Researcher: The target is acyl carrier protein from Bacillota, the small protein that carries growing fatty acid chains during their synthesis. The binder is an antibody Fv, with one heavy and one light variable domain, each numbered sequentially.
Target sequence: MLQGGESMDAKEIYAKLNELVAEKTGGQQVAPDTNLADLGLDSLDRADVMMRIEDEFSIQFTEEEMTGIATLSDLEKCIEKKLAD
Starting design: VH: QVQLVQSGAEVKKPGSSVKVSCKASGGTFSRHGISWVRQAPGQGLEWMGGIIPIFGITNYAQKFQGRVTITADESTSTAYMELSSLRSEDTAVYYCARRIYGDSSILGIWGQGTMVTVSS VL: DIQMTQSPSTLSASVGDRVTITCRASRDIINKVAWYQQKPGKAPKLLIYLASKLPSGVPSRFSGSGSGTEFTLTISSLQPDDFATYYCQQTKYSSPKTFGGGTKVEIK

Folding the sequences together gives this model.
Amino acid sequence: MLQGGESMDAKEIYAKLNELVAEKTGGQQVAPDTNLADLGLDSLDRADVMMRIEDEFSIQFTEEEMTGIATLSDLEKCIEKKLAD
Amino acid sequence: QVQLVQSGAEVKKPGSSVKVSCKASGGTFSRHGISWVRQAPGQGLEWMGGIIPIFGITNYAQKFQGRVTITADESTSTAYMELSSLRSEDTAVYYCARRIYGDSSILGIWGQGTMVTVSS
Amino acid sequence: DIQMTQSPSTLSASVGDRVTITCRASRDIINKVAWYQQKPGKAPKLLIYLASKLPSGVPSRFSGSGSGTEFTLTISSLQPDDFATYYCQQTKYSSPKTFGGGTKVEIK
């Protein structure tokens, strides 16, 4: 069946993303349109968050995605796309 | 089972450079963070920097910025740490350690250490 | 940078003693602390992560607790193999990885 079964909706994905990012930023919630570069995370912190997302959702990011996704909203959309695969 | 095996001890003169290798075996390499931590004789642990090999993403402790370069070669599953402009204070054991997914800062697997002695 | 202040720097104990080592973070790090054991001439070994979780293979006499800025490592009944130096580390931030100054546990 091409469609069906359980999937996470955008709200669930955002909640988890905020949890993972907040652990790095001191607990503040991050708006969907926030540029990840503006959160003050260094390159290792960003990569760490991205790899924790891989583990949480059982997905794998490409090199371009690891370094290039700009906003939390773009990240959420990328996760939805990979979960649909 | 993953193991980290480091290059052998080095004796260096002040002003020179040292490059220490850290080869991973028995497991995956490219997507696991590698950190470098040093320990001067009788002293505590001091983080120097780290790398994510597949992406070449690095960061360095401010104390070492400009003197340390961390690289990785995926084809040989080997990370490298090069420290330049050596001084006697750089005499230490240099460890590589692998970060664990799910909690980025946890150093779960350690190499055996490489003694670097800086003396005139 | 987060400073990790570890105490005591040295303690003397006998086999069978309950040993407690403390670590204070200069800022709230939630539960993001790891503990390492190091024996002379050997690399550190991960002992506790996320303040209280034990990796596979670590004896159950080791336990960790705390949150916020105060953390403890406890050895419930000290064994001969436990005479070593112990380090805490903040794990909230990937860079810099800040360690405590260490606690050497010696034979009384």
Where on the target does the antibody sit?

Modeller: It sits on a mostly helical face, with loop residues G26, G40 to D42 and F61 at its edges. Acids are plentiful: E23, D42, D45, D48, E54, D55 and E63. Among them lie greasy side chains such as L44, A47, M51 and M66, and two bases, K24 and R52. Everything here, structures and outcomes alike, is computed; no assay has measured any binding.

Researcher: The first round makes one change in CDR-H2, heavy F55->Y. How does the variant bind compared with the starting design?

Modeller: It is predicted to bind more tightly, and becomes the running best. Heavy F55 packs against the target's E63 and M66. Y55 keeps both, adds M51, and hydrogen-bonds to E54 and to the backbone of F61. The likely gain is the hydroxyl, which gives an aromatic ring something to offer polar neighbours.

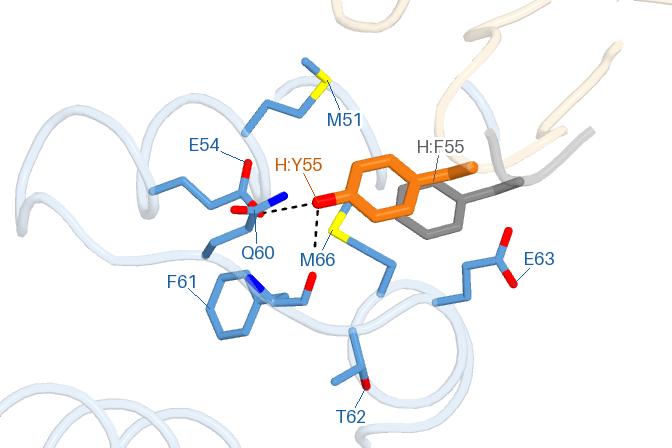
Heavy F55->Y near the target's M51, E54, F61, E63 and M66, with the old side chain gray, the new one orange and the target blue. In every panel, a dashed line is a polar contact in that particular model; the text follows the consensus of the predictions, so the two can differ.

Researcher: Next is heavy S105->N in CDR-H3. Is it predicted to be an improvement on the running best?

Modeller: No, roughly equal, so the running best stays. S105 has no lasting contact with the target, and N105 only grazes K24 and D45. Nearby, heavy D103 picks up a salt bridge with K24 and light S94 a hydrogen bond to D42. The new side chain probably reaches too little to matter.

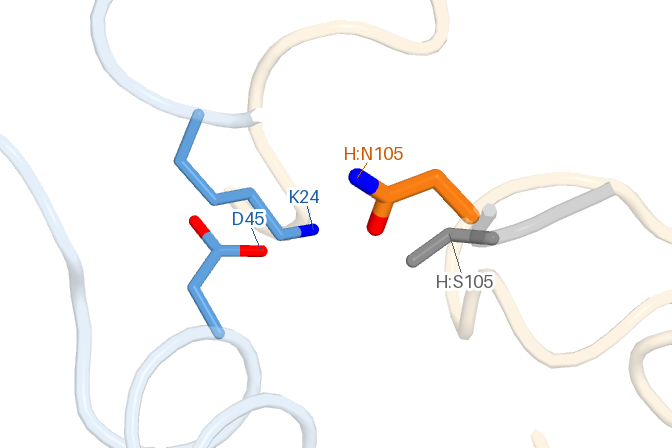
Heavy S105->N beside the target's K24 and D45.

Researcher: This round combines heavy T58->Y + heavy D103->V + light Y93->D + light S94->G. What does the set do to binding?

Modeller: Nothing notable; predicted binding holds steady and the running best is kept. The backbone at heavy 58 still hydrogen-bonds to S43. V103 gives up D103's salt bridge with R52, but also its unfavourable closeness to the acid E23. Light G94 loses S94's packing on L44 and its bonds to D45, while light D93 now packs on G40. Heavy R31, R99 and S105 gain polar contacts elsewhere. Losses and gains may offset each other, though the set can't show which change does what.

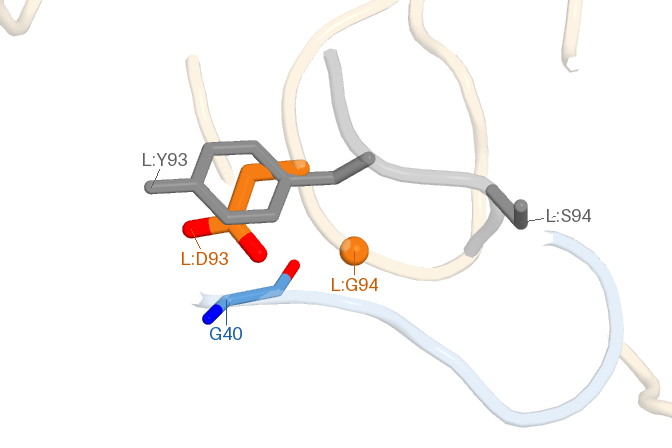
Light Y93->D and S94->G near the target's G40.

Researcher: Heavy G50->W puts the largest side chain where there was none, in CDR-H2. Upgrade or downgrade?

Modeller: A downgrade, and a large one by prediction; the running best stands. G50 lightly touches the target's L44. With W50 the model can't settle on a reliable complex, so there are no new contacts to read. The likeliest reason is bulk: a position this close to the target may have no room for tryptophan.

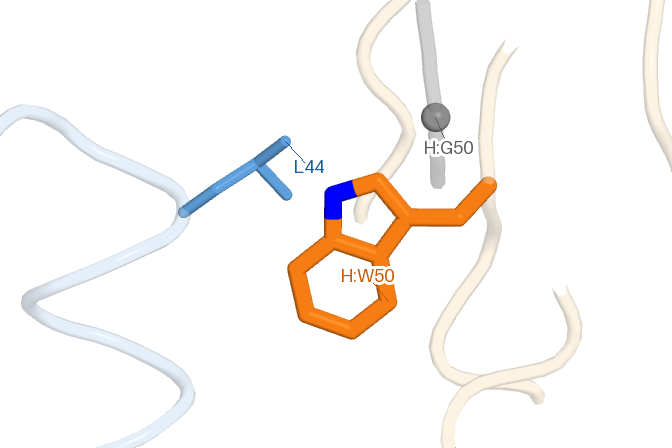
Heavy G50->W beside the target's L44.

Researcher: Heavy R31->P is a change in CDR-H1. How does it bind compared with the running best?

Modeller: Far more weakly, according to the predictions, so it is not carried forward. R31 lies along M51 and forms salt bridges with both E54 and D55. Proline has no charge to answer those acids, which probably accounts for much of the loss. The complex is again not modelled with confidence.

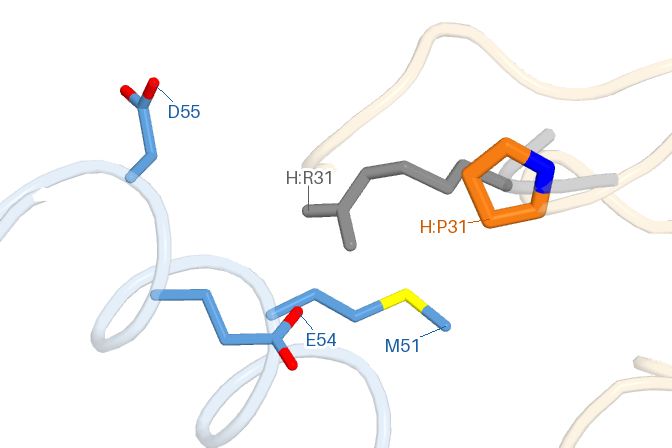
Heavy R31->P near the target's M51, E54 and D55.

Researcher: Now heavy D103->L alone, in CDR-H3. Is that predicted to be an improvement?

Modeller: No, roughly equal; the running best is unchanged. D103 forms a salt bridge with R52 and packs on it, but sits near E23, an acid like itself. L103 makes no lasting contact. Losing an attraction and a repulsion together may explain the even result, which also fits the steady outcome of the set containing V103.

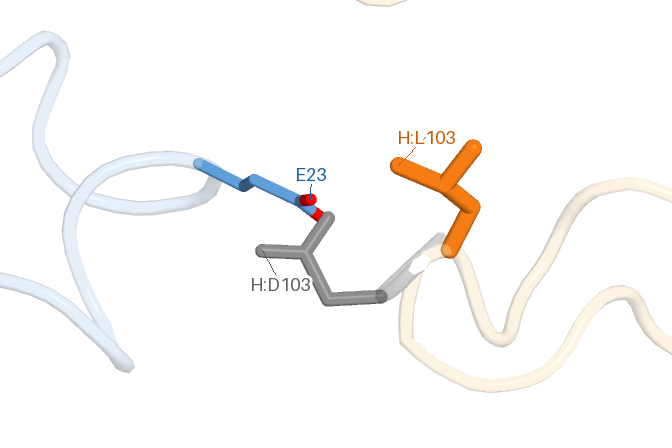
Heavy D103->L near the target's E23.

Researcher: Heavy N59->R brings a positive charge to CDR-H2. What does it do to binding?

Modeller: It is predicted to weaken binding, and the running best stays. On paper the swap looks fair: N59 hydrogen-bonds to D42 and packs on L44, while R59 forms a salt bridge with D42 and still packs on L44. The one loss listed is heavy I57's contact with M66. The contacts don't really explain the result.

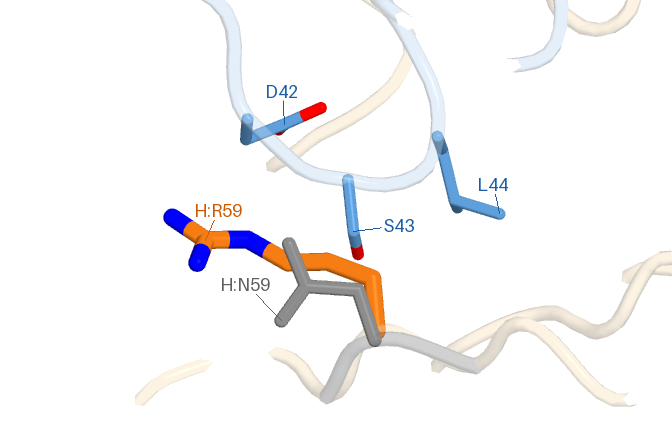
Heavy N59->R beside the target's D42, S43 and L44.

Researcher: Another set: heavy I57->E + light I30->K + light Y93->D + light S95->N. Upgrade or downgrade?

Modeller: A downgrade, predicted to be large, and the running best is kept. Heavy I57 packs on S43, A47, M66 and T67, and light S95 hydrogen-bonds to D42. Light I30 and Y93 only brush the target. No reliable complex is modelled for the variant. A charged glutamate among I57's partly greasy neighbours is a plausible culprit, but the round doesn't isolate it.

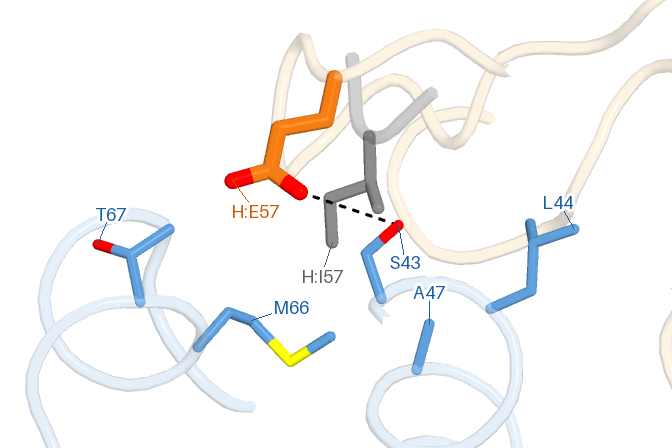
Heavy I57->E near the target's S43, L44, A47, M66 and T67.

Researcher: Back to CDR-H2 with heavy Y55->W, a larger aromatic. How does it bind?

Modeller: More weakly than the running best, the model expects, so Y55 stays. W55 still packs on E63 and M66, but loses M51 and both hydrogen bonds, to E54 and to the backbone of F61. Heavy W47 and I57 also lose greasy contacts. An aromatic ring alone seems not to be enough; tyrosine's hydroxyl appears to count.

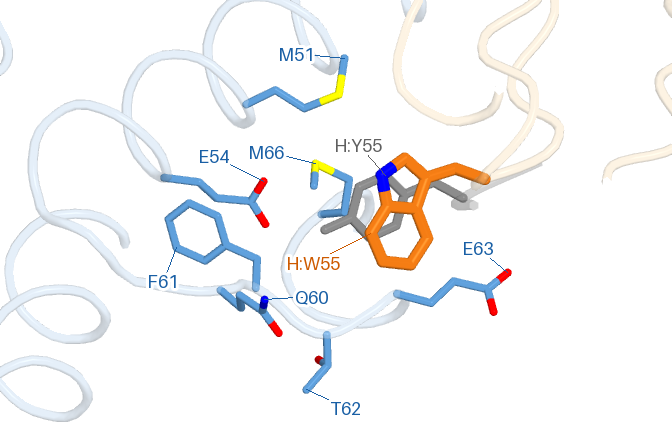
Heavy Y55->W near the target's M51, E54, F61, E63 and M66.

Researcher: And heavy Y55->I, which removes the ring altogether? Is it predicted to be an improvement?

Modeller: No, a long step backward, and the running best holds. Y55's packing on M51, E63 and M66 and its two hydrogen bonds have no dependable replacement, since the complex is not modelled with confidence. Isoleucine is greasy but has neither ring nor hydroxyl, which probably costs it on both counts.

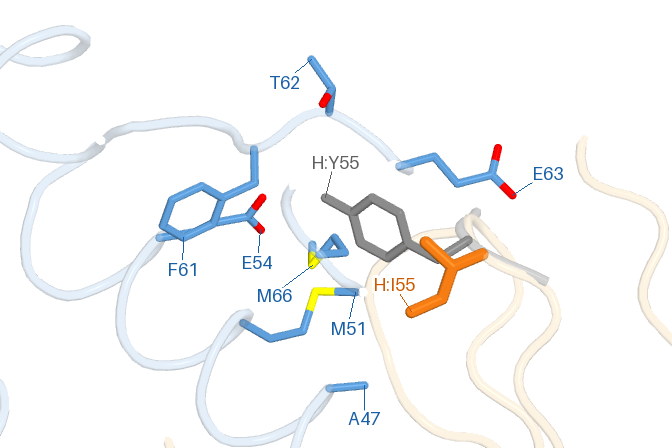
Heavy Y55->I near the target's A47, M51, E54, F61, E63 and M66.

Researcher: Over to CDR-L3, with light S95->P. What does that do to binding?

Modeller: Nothing notable; binding is predicted to hold steady, and the running best remains. S95 hydrogen-bonds to D42 through both its backbone and its side chain, and P95 makes no lasting contact. Light S94 also loses its backbone bond to D45. Meanwhile heavy S104 bonds to D45 and D48, and heavy R31 to the backbone of M51. Those gains may make up for what the light chain loses.

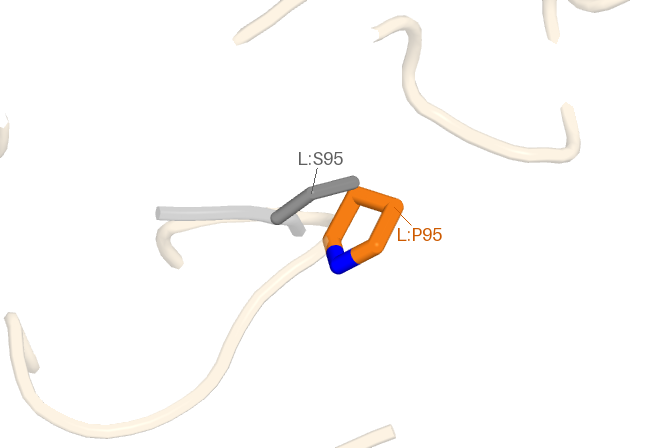
Light S95->P, with no target residue close enough to be drawn.

Researcher: Its neighbour next, light S94->Y. Upgrade or downgrade?

Modeller: Neither; the model calls it a sideways move, and the running best is kept. S94 packs on L44 and hydrogen-bonds to D45 through backbone and side chain. Y94 keeps the L44 packing and the backbone bond, and trades the side-chain bond for packing on D45. One modest contact seems to replace another.

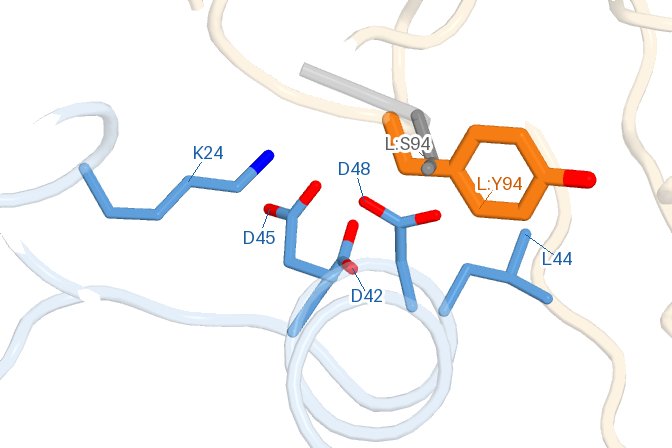
Light S94->Y near the target's K24, D42, L44, D45 and D48.

Researcher: Heavy G102->Y gives a bare position in CDR-H3 a side chain. How does it bind compared with the running best?

Modeller: More tightly, by prediction, and it becomes the running best. G102 has no lasting contact. Y102 packs on M51, R52 and D55 and hydrogen-bonds to D55. Heavy D103 also gains a salt bridge with K24, though it now sits near the acid D48, and heavy W47 loses L44. A large side chain with a polar tip probably fills space that glycine leaves empty.

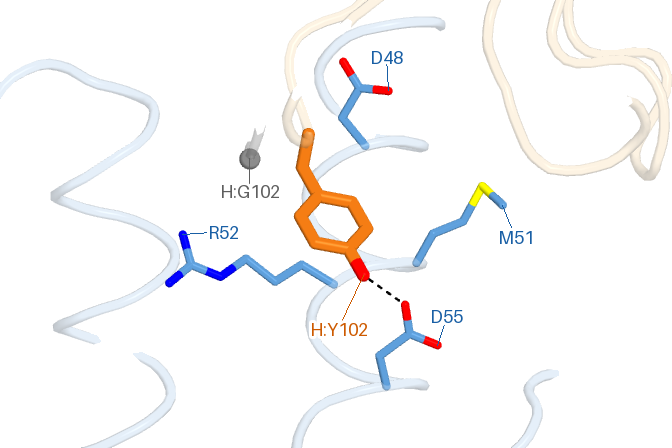
Heavy G102->Y near the target's D48, M51, R52 and D55.

Researcher: On that design, heavy I54->V + heavy Y55->W + heavy S104->L + light K32->S. Is the set predicted to be an improvement?

Modeller: No, it falls far behind, and the running best stays. W55 again loses M51 and the bonds to E54 and F61. L104 replaces S104's two hydrogen bonds to D48 with packing on K24, D45, D48 and V49. V54 grazes M51 as I54 does, and light S32 gains a bond to the backbone of E23. Heavy D103 loses its salt bridge with K24. Y55->W is also predicted to be harmful alone, so it likely contributes, but the rest can't be apportioned.

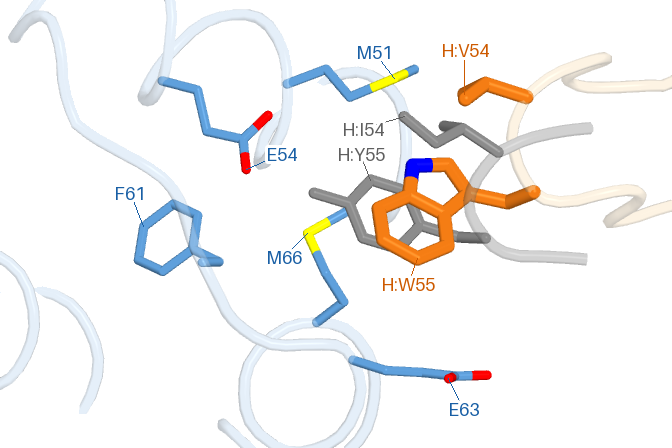
Heavy Y55->W and I54->V near the target's M51, E54, F61, E63 and M66.

Researcher: Then heavy N59->L + heavy D103->L + light K32->Q + light S94->G. What does this set do to binding?

Modeller: It is predicted to strengthen binding, and becomes the running best. L59 keeps N59's packing on D42 and L44 without its hydrogen bond. L103 gives up D103's salt bridge with K24, leaves the acids D45 and D48, and packs on V21 and E23. Light Q32 bonds to the backbone of E23, and G94 pairs backbone to backbone with G40. Heavy R99 adds a salt bridge with D45, and Y102 now bonds to the backbone of L20 instead of to D55. Taking a negative charge away from target acids may help, but no single change can claim the gain.

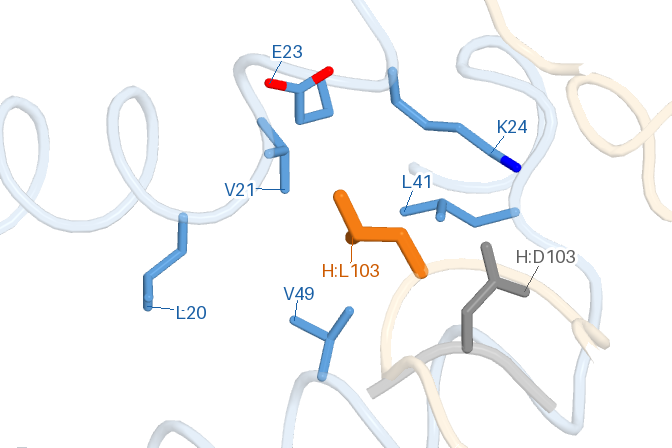
Heavy D103->L near the target's L20, V21, E23, K24, L41 and V49.

Researcher: Next, heavy Y55->I + heavy T58->M + heavy R99->K + light I30->D. Upgrade or downgrade?

Modeller: A downgrade, predicted to be large; the running best stays. I55 keeps only M66, losing M51, E63 and the bond to E54. K99 retains the salt bridges with D45 and D48 but not the packing on L44. M58 grazes the target much as T58 does, and light D30 loses I30's packing on G26. The loss of tyrosine at 55 is the likeliest contributor, given how that change fares alone, though the others may add to it.

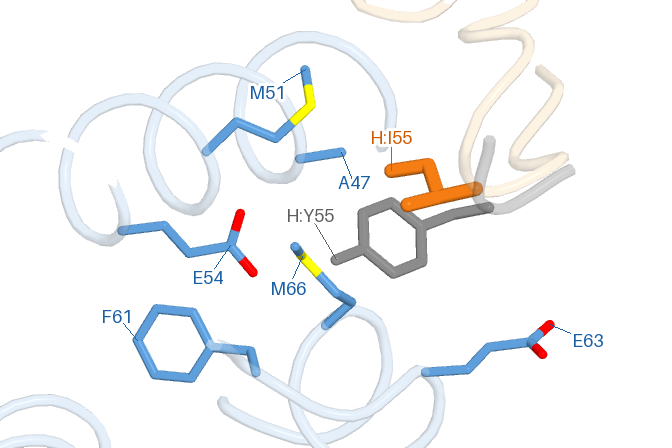
Heavy Y55->I near the target's A47, M51, E54, F61, E63 and M66.

Researcher: And heavy G50->F + heavy I51->T + heavy Y55->F + light L50->Q? How does that bind?

Modeller: Far more weakly than the running best, the predictions say, so it is not carried forward. The whole binding pose shifts. F50 packs on L44, but heavy I52 loses that residue, and R31 loses its salt bridge with D55. F55 keeps M51 and M66 without the bond to E54. T51 and light Q50 make no lasting contact. Bulk at heavy 50 may push the binder out of place, though the set doesn't prove it.

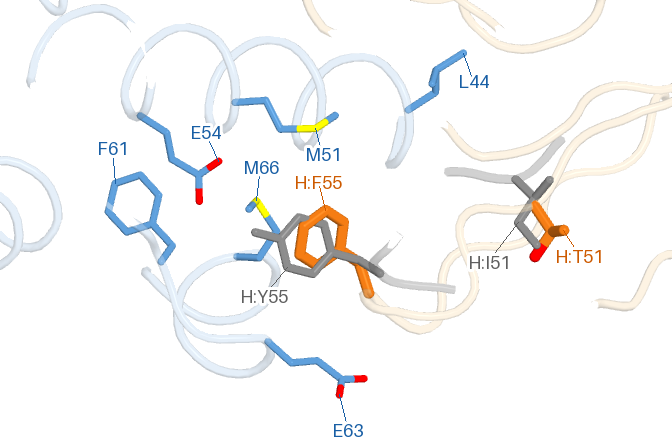
Heavy Y55->F and I51->T near the target's L44, M51, E54, F61, E63 and M66.

Researcher: Which design stands at the end?

Modeller: The one with heavy F55->Y, G102->Y, N59->L and D103->L, plus light K32->Q and S94->G. It is predicted to be far better than the starting design.
Final design: VH: QVQLVQSGAEVKKPGSSVKVSCKASGGTFSRHGISWVRQAPGQGLEWMGGIIPIYGITLYAQKFQGRVTITADESTSTAYMELSSLRSEDTAVYYCARRIYYLSSILGIWGQGTMVTVSS VL: DIQMTQSPSTLSASVGDRVTITCRASRDIINQVAWYQQKPGKAPKLLIYLASKLPSGVPSRFSGSGSGTEFTLTISSLQPDDFATYYCQQTKYGSPKTFGGGTKVEIK

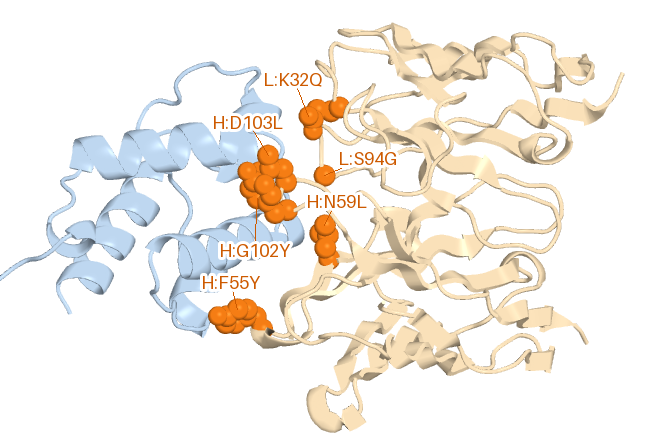
The whole final complex, with the target pale blue, the binder pale orange and the changed side chains as orange spheres.

Researcher: So what does this target want from a binder?

Modeller: The predictions favor a heavy chain that pairs aromatic and greasy packing with well-placed positive charge. At heavy 55 they favor tyrosine: phenylalanine and tryptophan lack its hydrogen bonds, and isoleucine does worse still. Heavy 102 also suits tyrosine better than glycine. Heavy R31 should stay to meet E54 and D55. R99 meets D45 and D48; lysine keeps those bridges, but was tried only within a losing set.

Keep heavy 50 as glycine, since tryptophan alone is predicted to be ruinous there. Keep heavy 57 greasy, with the caution that glutamate was tested only in company. At heavy 59, arginine looks worse than asparagine despite its salt bridge, while leucine appears in a winning set. Heavy 103 tolerates losing its aspartate, and leucine there can pack on V21 and E23.

The light chain plays a supporting part, with T91 and K92 bonding to K24 and K97 forming a salt bridge with D42. Positions 94 and 95 look forgiving. Above all, avoid bulk where the fit is close, and don't count on one new salt bridge to pay for a disturbed interface.